# Reading a nanobody interface with TssJ

The target is the type VI secretion system lipoprotein TssJ from a Rhodocyclaceae bacterium: MSAFIPSRRNTLSALLCAAVLAVTGCSSTPDPTVVAATIQAEENLNPDATGRPSPLVIRVYELKALSSFKDADFFSLWDSDQQTLGADLVSREEMVLRPGDTNSVQRITKSDTRFIGVVAAYRDLERAVWRASMPVTPEKTTAMNVKLDDRSVTITGGVQ

The starting nanobody, numbered sequentially along its chain, is: QLQLVESGGGLVQAGGSLRLSCTASGSYYYIGWFRQGPGKEREFVAVINVDGGFTYYADSVKGRFTISRDNAKNTLYLQMNSLKSEDTAVYYCAAVPLDQNGWERVWGKGTRVTVSS

Co-folded model of the target and the binder:
Amino acid sequence: MSAFIPSRRNTLSALLCAAVLAVTGCSSTPDPTVVAATIQAEENLNPDATGRPSPLVIRVYELKALSSFKDADFFSLWDSDQQTLGADLVSREEMVLRPGDTNSVQRITKSDTRFIGVVAAYRDLERAVWRASMPVTPEKTTAMNVKLDDRSVTITGGVQ
Amino acid sequence: QLQLVESGGGLVQAGGSLRLSCTASGSYYYIGWFRQGPGKEREFVAVINVDGGFTYYADSVKGRFTISRDNAKNTLYLQMNSLKSEDTAVYYCAAVPLDQNGWERVWGKGTRVTVSS
């Protein structure tokens, strides 16, 4: 007599699971937009006046468009990025890299992000390639390799 | 310890000229000018490197302002010509010291420039 009650509870649990599945099947959710970045700082990173490698501050931007990012001078970006980038700016992150660092970073971006921009605050600014960017494909994973050598930042990679 | 002292601010009519000075007590990689207008964020104006071989100007001042240095006096100048009301701001001297990691600047106290129409 008491042994049959547990089977009825199991039947009720199955009905609740079916109702939950029916509700979730009524909507479509876009896949997240993901950036998977490997950030590699070379041993000869950002040398000072005596040639000694030194730490490098970088900023990683999520952008809707590239025009303000590509047209700006370093000082406008570094000192006034919110004003300079305006509506193109989605978000930013700042990090310090030491010579020889390798970091792996994975982020779900905002849905309106279309590009990643990197600015590197090199000591030898006039000889540096201090800016790089790469497109991001909505609703897919974009793999990136961000390489920082002595005076240059480069981004390689693509949609996976 | 690097210290910066600005001078030369004042009241000038639109179309006029003014020269700012900044005396540095120490060494740096880069030195330049920034400004903050009423109700605005501080913005870049111009920069020069320690040997004078590299200069760069914000678009809003290019062709009107000239940055220069006198090495013997360790003094930075900003010659401002064809001044506009939009140039009204506190002007700051700022430098990146030789021993700095990253772009942390030393700032002067600022000098006020008012351009009247």
């Amino acid at each position: 007599m008491s042994a049959f009650i547990p089977s009825r509870r199991n039947t009720l649990s199955a009905l609740l699971c079916a109702a939950v599945l029916a509700v979730t099947g009524c909507s479509s959710t876009p896949d997240p937009t993901v950036v998977a970045a490997t950030i590699q700082a070379e041993e000869n990173l950002n040398p000072d006046a005596t040639g000694r490698p030194s730490p490098l501050v970088i900023r990683v931007y999520e952008l809707k468009a590239l025009s303000s990012f590509k047209d700006a001078d370093f000082f406008s970006l570094w000192d006034s990025d919110q004003q300079t980038l305006g509506a193109d700016l989605v978000s930013r992150e700042e990090m310090v890299l030491r010579p020889g660092d390798t970091n792996s970073v994975q982020r779900i971006t905002k849905s309106d992000t279309r590009f990643i921009g990197v600015v590197a605050a090199y000591r030898d600014l006039e000889r540096a390639v201090w800016r790089a960017s790469m497109p991001v494909t909505p609703e897919k994973t974009t793999a990136m390799n961000v390489k920082l050598d002595d005076r240059s930042v480069t981004i390689t990679g693509g949609v996976q | 310890q690097l210290q910066l002292v600005e001078s030369g601010g004042g009241l000038v009519q639109a179309g006029g000229s003014l020269r700012l000075s900044c005396t540095a007590s120490g060494s740096y990689y880069y030195i330049g000018w920034f400004r903050q207008g009423p109700g605005k964020e501080r913005e870049f104006v111009a920069v020069i490197n320690v040997d004078g071989g590299f200069t760069y100007y914000a678009d809003s001042v290019k062709g009107r302002f000239t940055i220069s240095r006198d090495n013997a006096k360790n003094t930075l100048y900003l010659q401002m010509n064809s001044l506009k009301s939009e140039d009204t701001a506190v002007y700051y001297c700022a430098a990146v010291p030789l021993d700095q990691n990253g772009w942390e600047r030393v700032w002067g106290k600022g000098t006020r420039v008012t351009v009247s129409s």

All structures and outcomes here are computed predictions, not laboratory measurements.

## 1. Position 101

What happens on changing the binder's asparagine 101 to isoleucine? The variant ranks far better and becomes the baseline, the design that later replacements build on. Asn101 rests against the target's Pro55 and hydrogen-bonds to its Arg123. Ile101 gives up that bond but touches both Pro55 and Val57, a nonpolar patch that probably suits a hydrocarbon better than an amide.

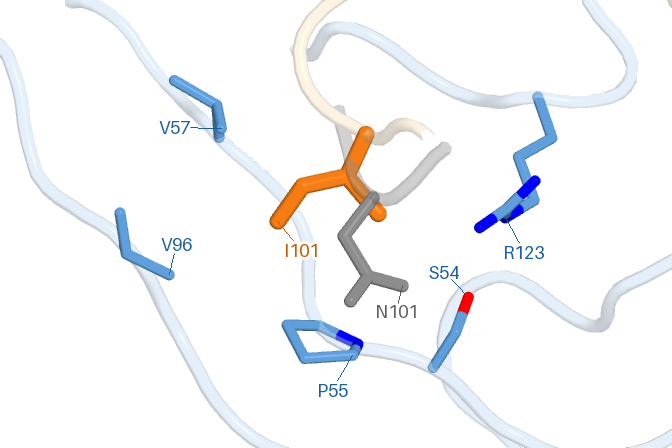
Asparagine 101 (gray) to isoleucine (orange), with target residues including Pro55, Val57 and Arg123 in blue. Each close-up shows one of several predicted models, with close polar atoms joined by dashes; the text follows the consensus of the predictions, so the two can differ.

## 2. Position 54

How does the binder respond to changing phenylalanine 54 to arginine? The replacement is predicted to impair binding, so Phe54 stays. Both side chains lie against the target's Glu126, but arginine forms no salt bridge despite its opposite charge. The binder's Tyr56 also loses contact with target Asp73, which may contribute.

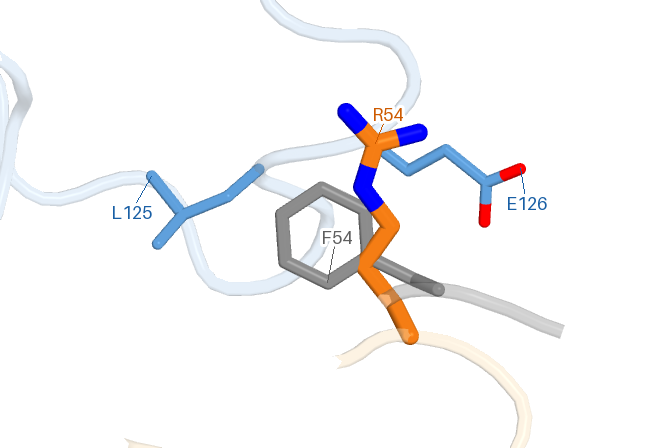
Phenylalanine 54 to arginine, beside target Leu125 and Glu126.

## 3. Position 56

What follows from changing tyrosine 56 to histidine? This variant ranks worse and is set aside. Histidine touches the target's Asp73 and Phe75 just as tyrosine does, and the binder even gains contacts elsewhere. The smaller, more polar ring may cover Phe75 less well, but the contacts do not explain the result.

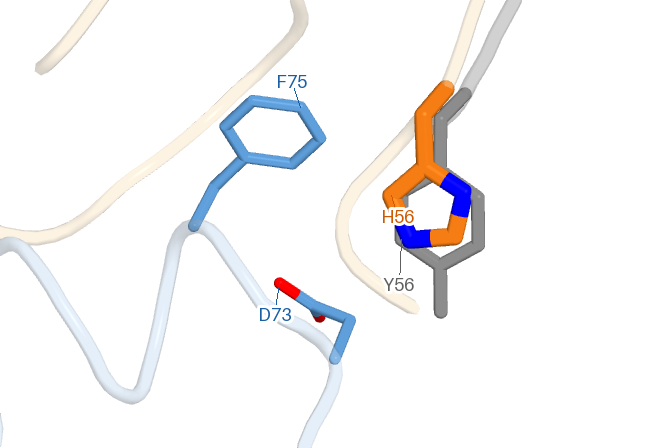
Tyrosine 56 to histidine, with target Asp73 and Phe75.

## 4. Position 103

Does changing tryptophan 103 to phenylalanine make a difference? It is predicted to be neutral, and the baseline keeps Trp103. Either ring nestles among the target's Phe74, Phe75, Ala121 and Leu125. Phenylalanine cannot supply tryptophan's hydrogen bond to the backbone of target Tyr122, which suggests that hydrophobic packing matters more here than that bond.

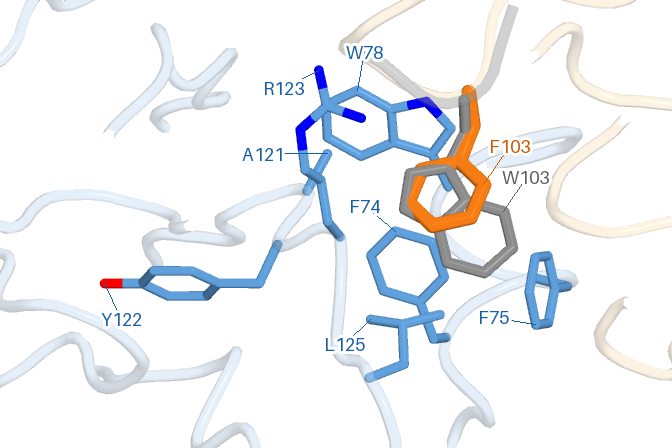
Tryptophan 103 to phenylalanine, among target Phe74, Phe75, Ala121, Tyr122 and Leu125.

## 5. Position 105

What is the effect of changing arginine 105 to tyrosine? The replacement is predicted to be strongly deleterious, and Arg105 remains. Arginine forms a salt bridge with Asp79 in a target helix, whereas the tyrosine variant cannot be placed reliably on the target. Loss of the charge pair is a plausible cause, though tyrosine's own contacts are uncertain.

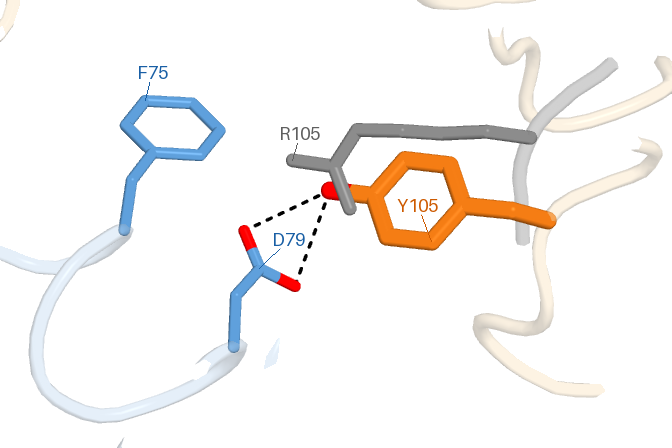
Arginine 105 to tyrosine, with target Phe75 and Asp79.

## 6. Position 52

How does a change of glycine 52 to serine fare? It is predicted to improve binding and joins Ile101 in the baseline. Glycine has no consistent contact with the target, while serine's hydroxyl hydrogen-bonds to target Glu126. The binder's Asn49 gains a bond to the same glutamate. Together these may outweigh losses elsewhere, including Ile101's contact with target Val57.

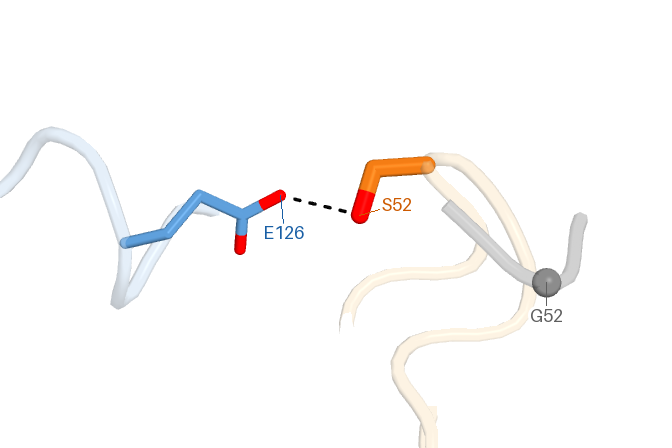
Glycine 52 to serine near target Glu126, with the old binder laid onto the new pose.

## 7. Position 29

What comes of changing tyrosine 29 to tryptophan? The variant ranks about the same, so Tyr29 is retained. Tyrosine leans on the target's Arg123, and the larger indole also reaches its Asp48 and Ala49. Touching more of the target does not necessarily improve predicted binding.

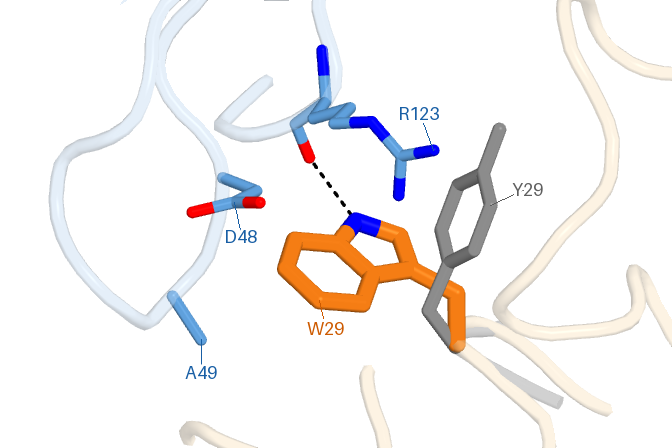
Tyrosine 29 to tryptophan, alongside target Asp48, Ala49 and Arg123.

## 8. Positions 47 and 103

What if a variant combines valine 47 to tyrosine with tryptophan 103 to methionine? The pair ranks worse, and neither is kept. Tyr47 meets the target's Phe75 as valine does. Met103 still touches target Phe74, Trp78 and Leu125, but loses Phe75 and Ala121, including a hydrogen bond to the latter's backbone. A flexible chain may fill this site less well than a ring, although either replacement could be responsible.

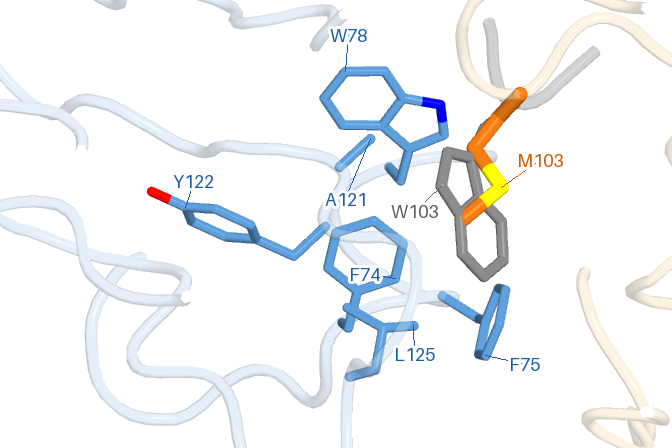
Tryptophan 103 to methionine, among target Phe74, Phe75, Trp78, Ala121 and Leu125.

## 9. Position 103

Where does tryptophan 103 to isoleucine rank? It ranks worse than the baseline, which keeps Trp103. Isoleucine reaches the target's Phe74, Trp78 and Ala121, but gives up Phe75, Leu125 and the bond to Ala121's backbone. Since phenylalanine is tolerated here, the missing ingredient is probably a broad aromatic face.

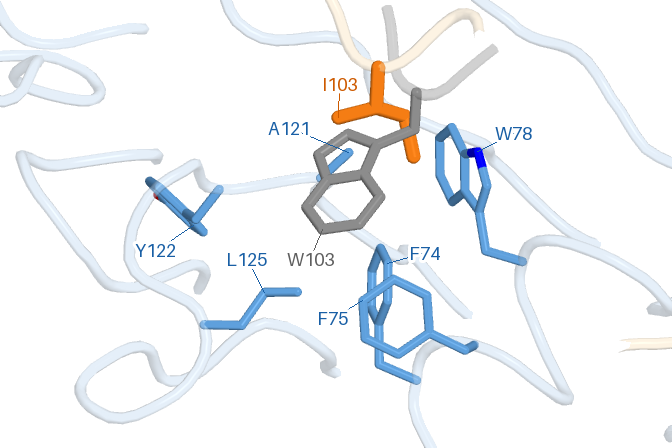
Tryptophan 103 to isoleucine, with target Phe74, Phe75, Trp78, Ala121 and Leu125.

## 10. Position 30

What does changing tyrosine 30 to threonine do? It is predicted to impair binding severely and is not carried forward. Tyr30 lies against the target's Arg123 and Leu125 and hydrogen-bonds to the backbone of each. Threonine also has a hydroxyl, yet makes no lasting contact, presumably because it is too short to span the gap.

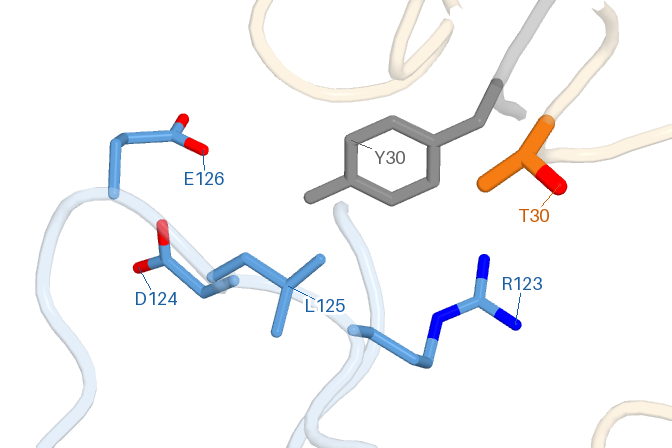
Tyrosine 30 to threonine, beside the target stretch from Arg123 to Glu126.

## 11. Position 101

How does isoleucine 101 to phenylalanine compare with the baseline? The prediction is neutral, and Ile101 stays. In this baseline isoleucine touches only the target's Pro55, while phenylalanine extends to its Val57 and Val96 as well. The patch seems to accept either hydrophobic shape without rewarding the extra bulk.

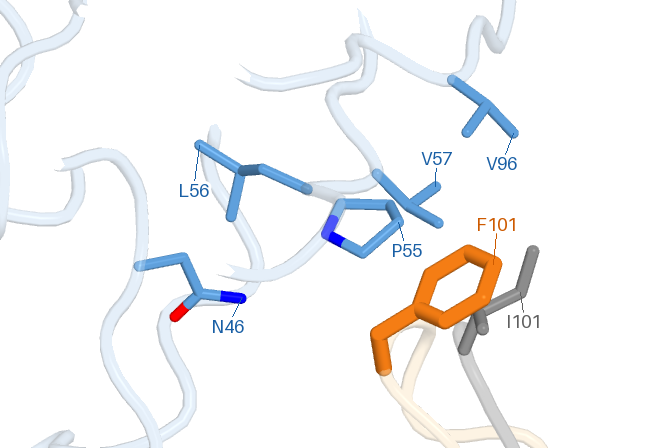
Isoleucine 101 to phenylalanine, near target Pro55, Val57 and Val96.

## 12. Position 54

What results from changing phenylalanine 54 to asparagine? The replacement is predicted to be deleterious and is dropped. Asparagine stays against the target's Glu126 without hydrogen-bonding to it, and the binder's Tyr56 loses its bond to that residue's backbone. As with arginine, a polar group here apparently finds no partner to repay the cost of shedding water.

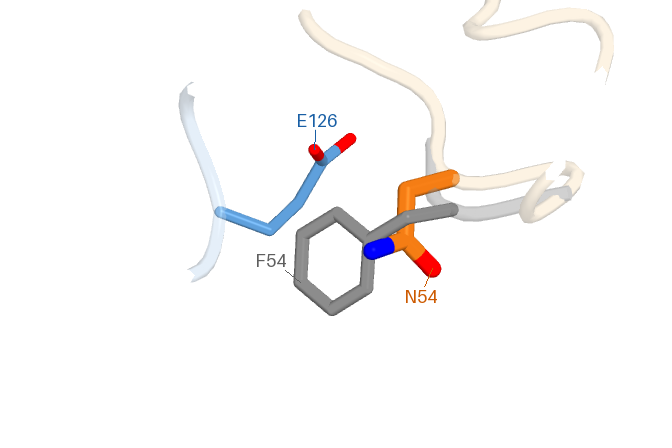
Phenylalanine 54 to asparagine, next to target Glu126.

## 13. Position 52

What happens with serine 52 to isoleucine? The variant ranks worse, leaving Ser52 in place. Isoleucine still touches the target's Glu126 but cannot hydrogen-bond to it, and the binder's Tyr56 again loses its bond to the Glu126 backbone. A branched hydrocarbon is probably a poorer neighbor for this carboxylate than a small hydroxyl group.

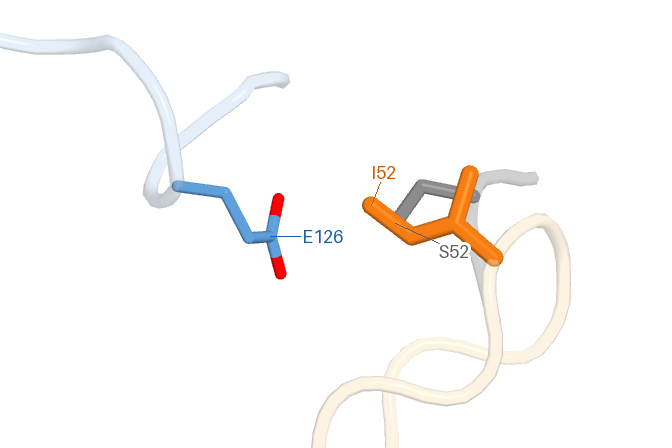
Serine 52 to isoleucine, beside target Glu126.

## 14. Positions 54 and 103

How do phenylalanine 54 to alanine and tryptophan 103 to phenylalanine fare together? The pair is predicted to be beneficial, and both enter the baseline. Ala54 maintains contact with the target's Glu126. Phe103 keeps target Phe74, Phe75, Ala121 and Leu125, while losing Trp78 and the bond to Ala121's backbone. Elsewhere, the binder's Ile101 regains target Val57, and its Asp59 comes near the similarly charged target Asp73.

Phe103 alone is neutral in an earlier baseline, which hints that less bulk at position 54 helps. Alanine is not tested alone, however, so the gain belongs to the pair.

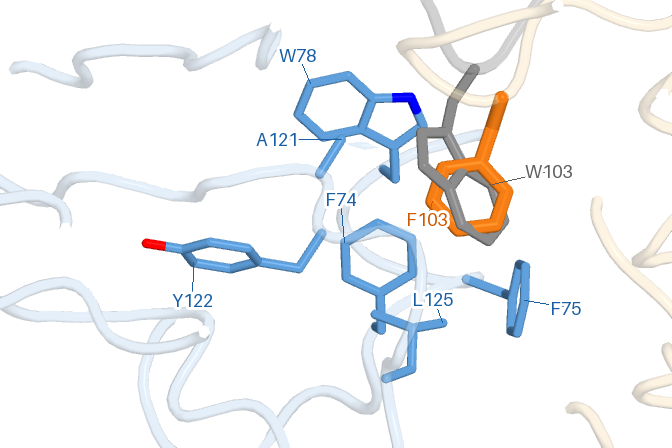
Tryptophan 103 to phenylalanine, surrounded by target Phe74, Phe75, Trp78, Ala121 and Leu125.

## 15. Position 101

What is the outcome of changing isoleucine 101 to glycine? This variant ranks worse, so Ile101 is kept. Isoleucine covers the target's Pro55 and Val57, whereas glycine only grazes Val57. The backbone of the binder's Gly102 also loses its hydrogen bond to target Trp78. Removing the side chain likely uncovers the nonpolar patch and may loosen the loop.

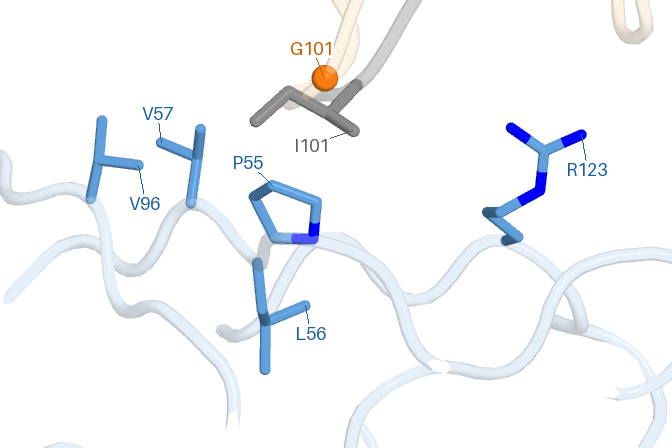
Isoleucine 101 to glycine, with target Pro55, Val57 and Val96.

## 16. Positions 99 and 103

What follows when aspartate 99 to glycine accompanies phenylalanine 103 to leucine? Together they are predicted to impair binding, and the baseline stands. Asp99 only brushes the target's Arg123, and glycine has no regular contact. Leu103 retains target Phe74 and Ala121 but loses Phe75 and Leu125. That resembles isoleucine at this position, though added flexibility from Gly99 could also contribute.

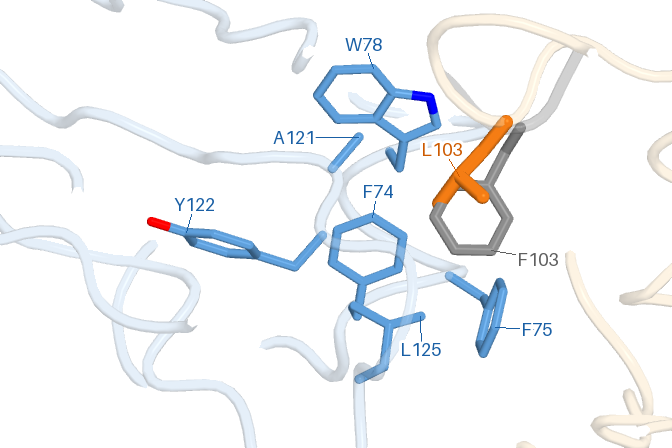
Phenylalanine 103 to leucine, among target Phe74, Phe75, Ala121 and Leu125.

## 17. Position 103

How does the binder take a change of phenylalanine 103 to valine? It ranks far worse, and Phe103 remains. Valine touches the target's Trp78 and Ala121 but loses Phe74, Phe75 and Leu125. The binder's Ile101 also parts from target Val57, and Gly102 loses its backbone bond to Trp78. So small a side chain probably underfills the site and unsettles the neighboring loop residues.

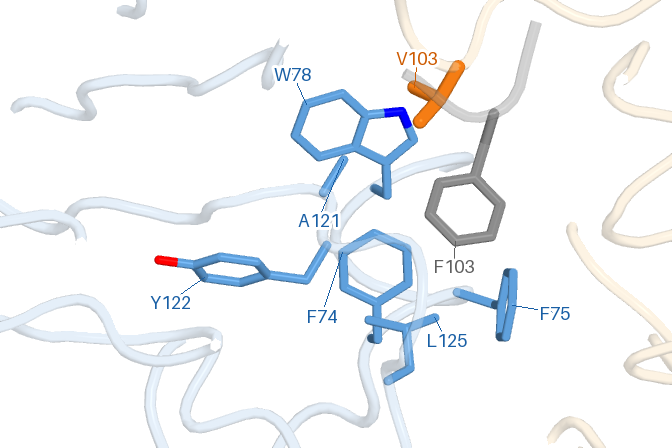
Phenylalanine 103 to valine, with target Phe74, Phe75, Trp78, Ala121 and Leu125.

## 18. Position 56

What does a change of tyrosine 56 to glutamate bring? It is predicted to be strongly deleterious, so Tyr56 stays. Tyrosine rests on the target's Phe75 and hydrogen-bonds to its Glu126. Glutamate does neither and places a negative charge near target Asp73, while the binder's Asn49 loses its bond to Glu126. Repulsion probably compounds the lost contacts.

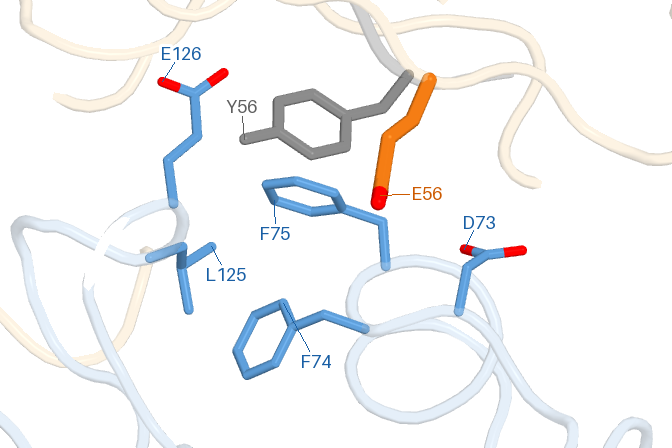
Tyrosine 56 to glutamate, near target Asp73, Phe75 and Glu126.

## What the predictions favor

The best design ranks far better than the start and has a confidently predicted interface. It carries glycine 52 to serine, phenylalanine 54 to alanine, asparagine 101 to isoleucine and tryptophan 103 to phenylalanine.

Its sequence is: QLQLVESGGGLVQAGGSLRLSCTASGSYYYIGWFRQGPGKEREFVAVINVDSGATYYADSVKGRFTISRDNAKNTLYLQMNSLKSEDTAVYYCAAVPLDQIGFERVWGKGTRVTVSS

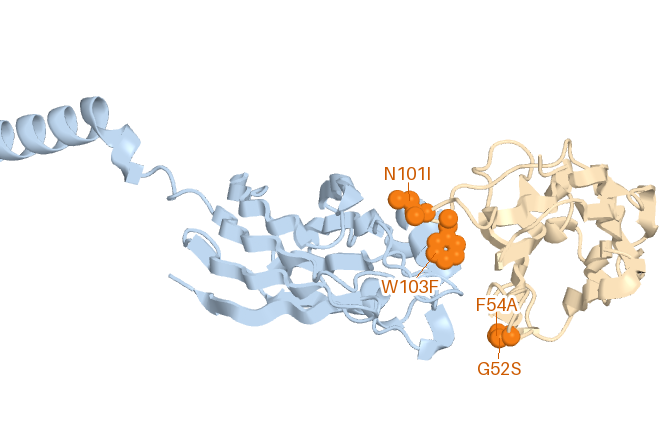
The final complex, with the target in pale blue, the binder in pale orange and side chains that differ from the start as orange spheres.

Against TssJ, the predictions favor an aromatic ring at binder position 103, among target Phe74, Phe75, Ala121 and Leu125, and a substantial hydrophobic side chain at 101, over target Pro55 and Val57. Around these, they favor Tyr30 for the target backbone at Arg123 and Leu125, Tyr56 for target Phe75 and Glu126, and Arg105 for target Asp79.

Near target Glu126, they prefer small residues: alanine at 54, at least alongside Phe103, and serine at 52, although its hydrogen bond is not among the final design's contacts. They disfavor nonaromatic side chains at 103, asparagine or glycine at 101, threonine at 30, isoleucine at 52, arginine or asparagine at 54, tyrosine at 105, and histidine or especially glutamate at 56.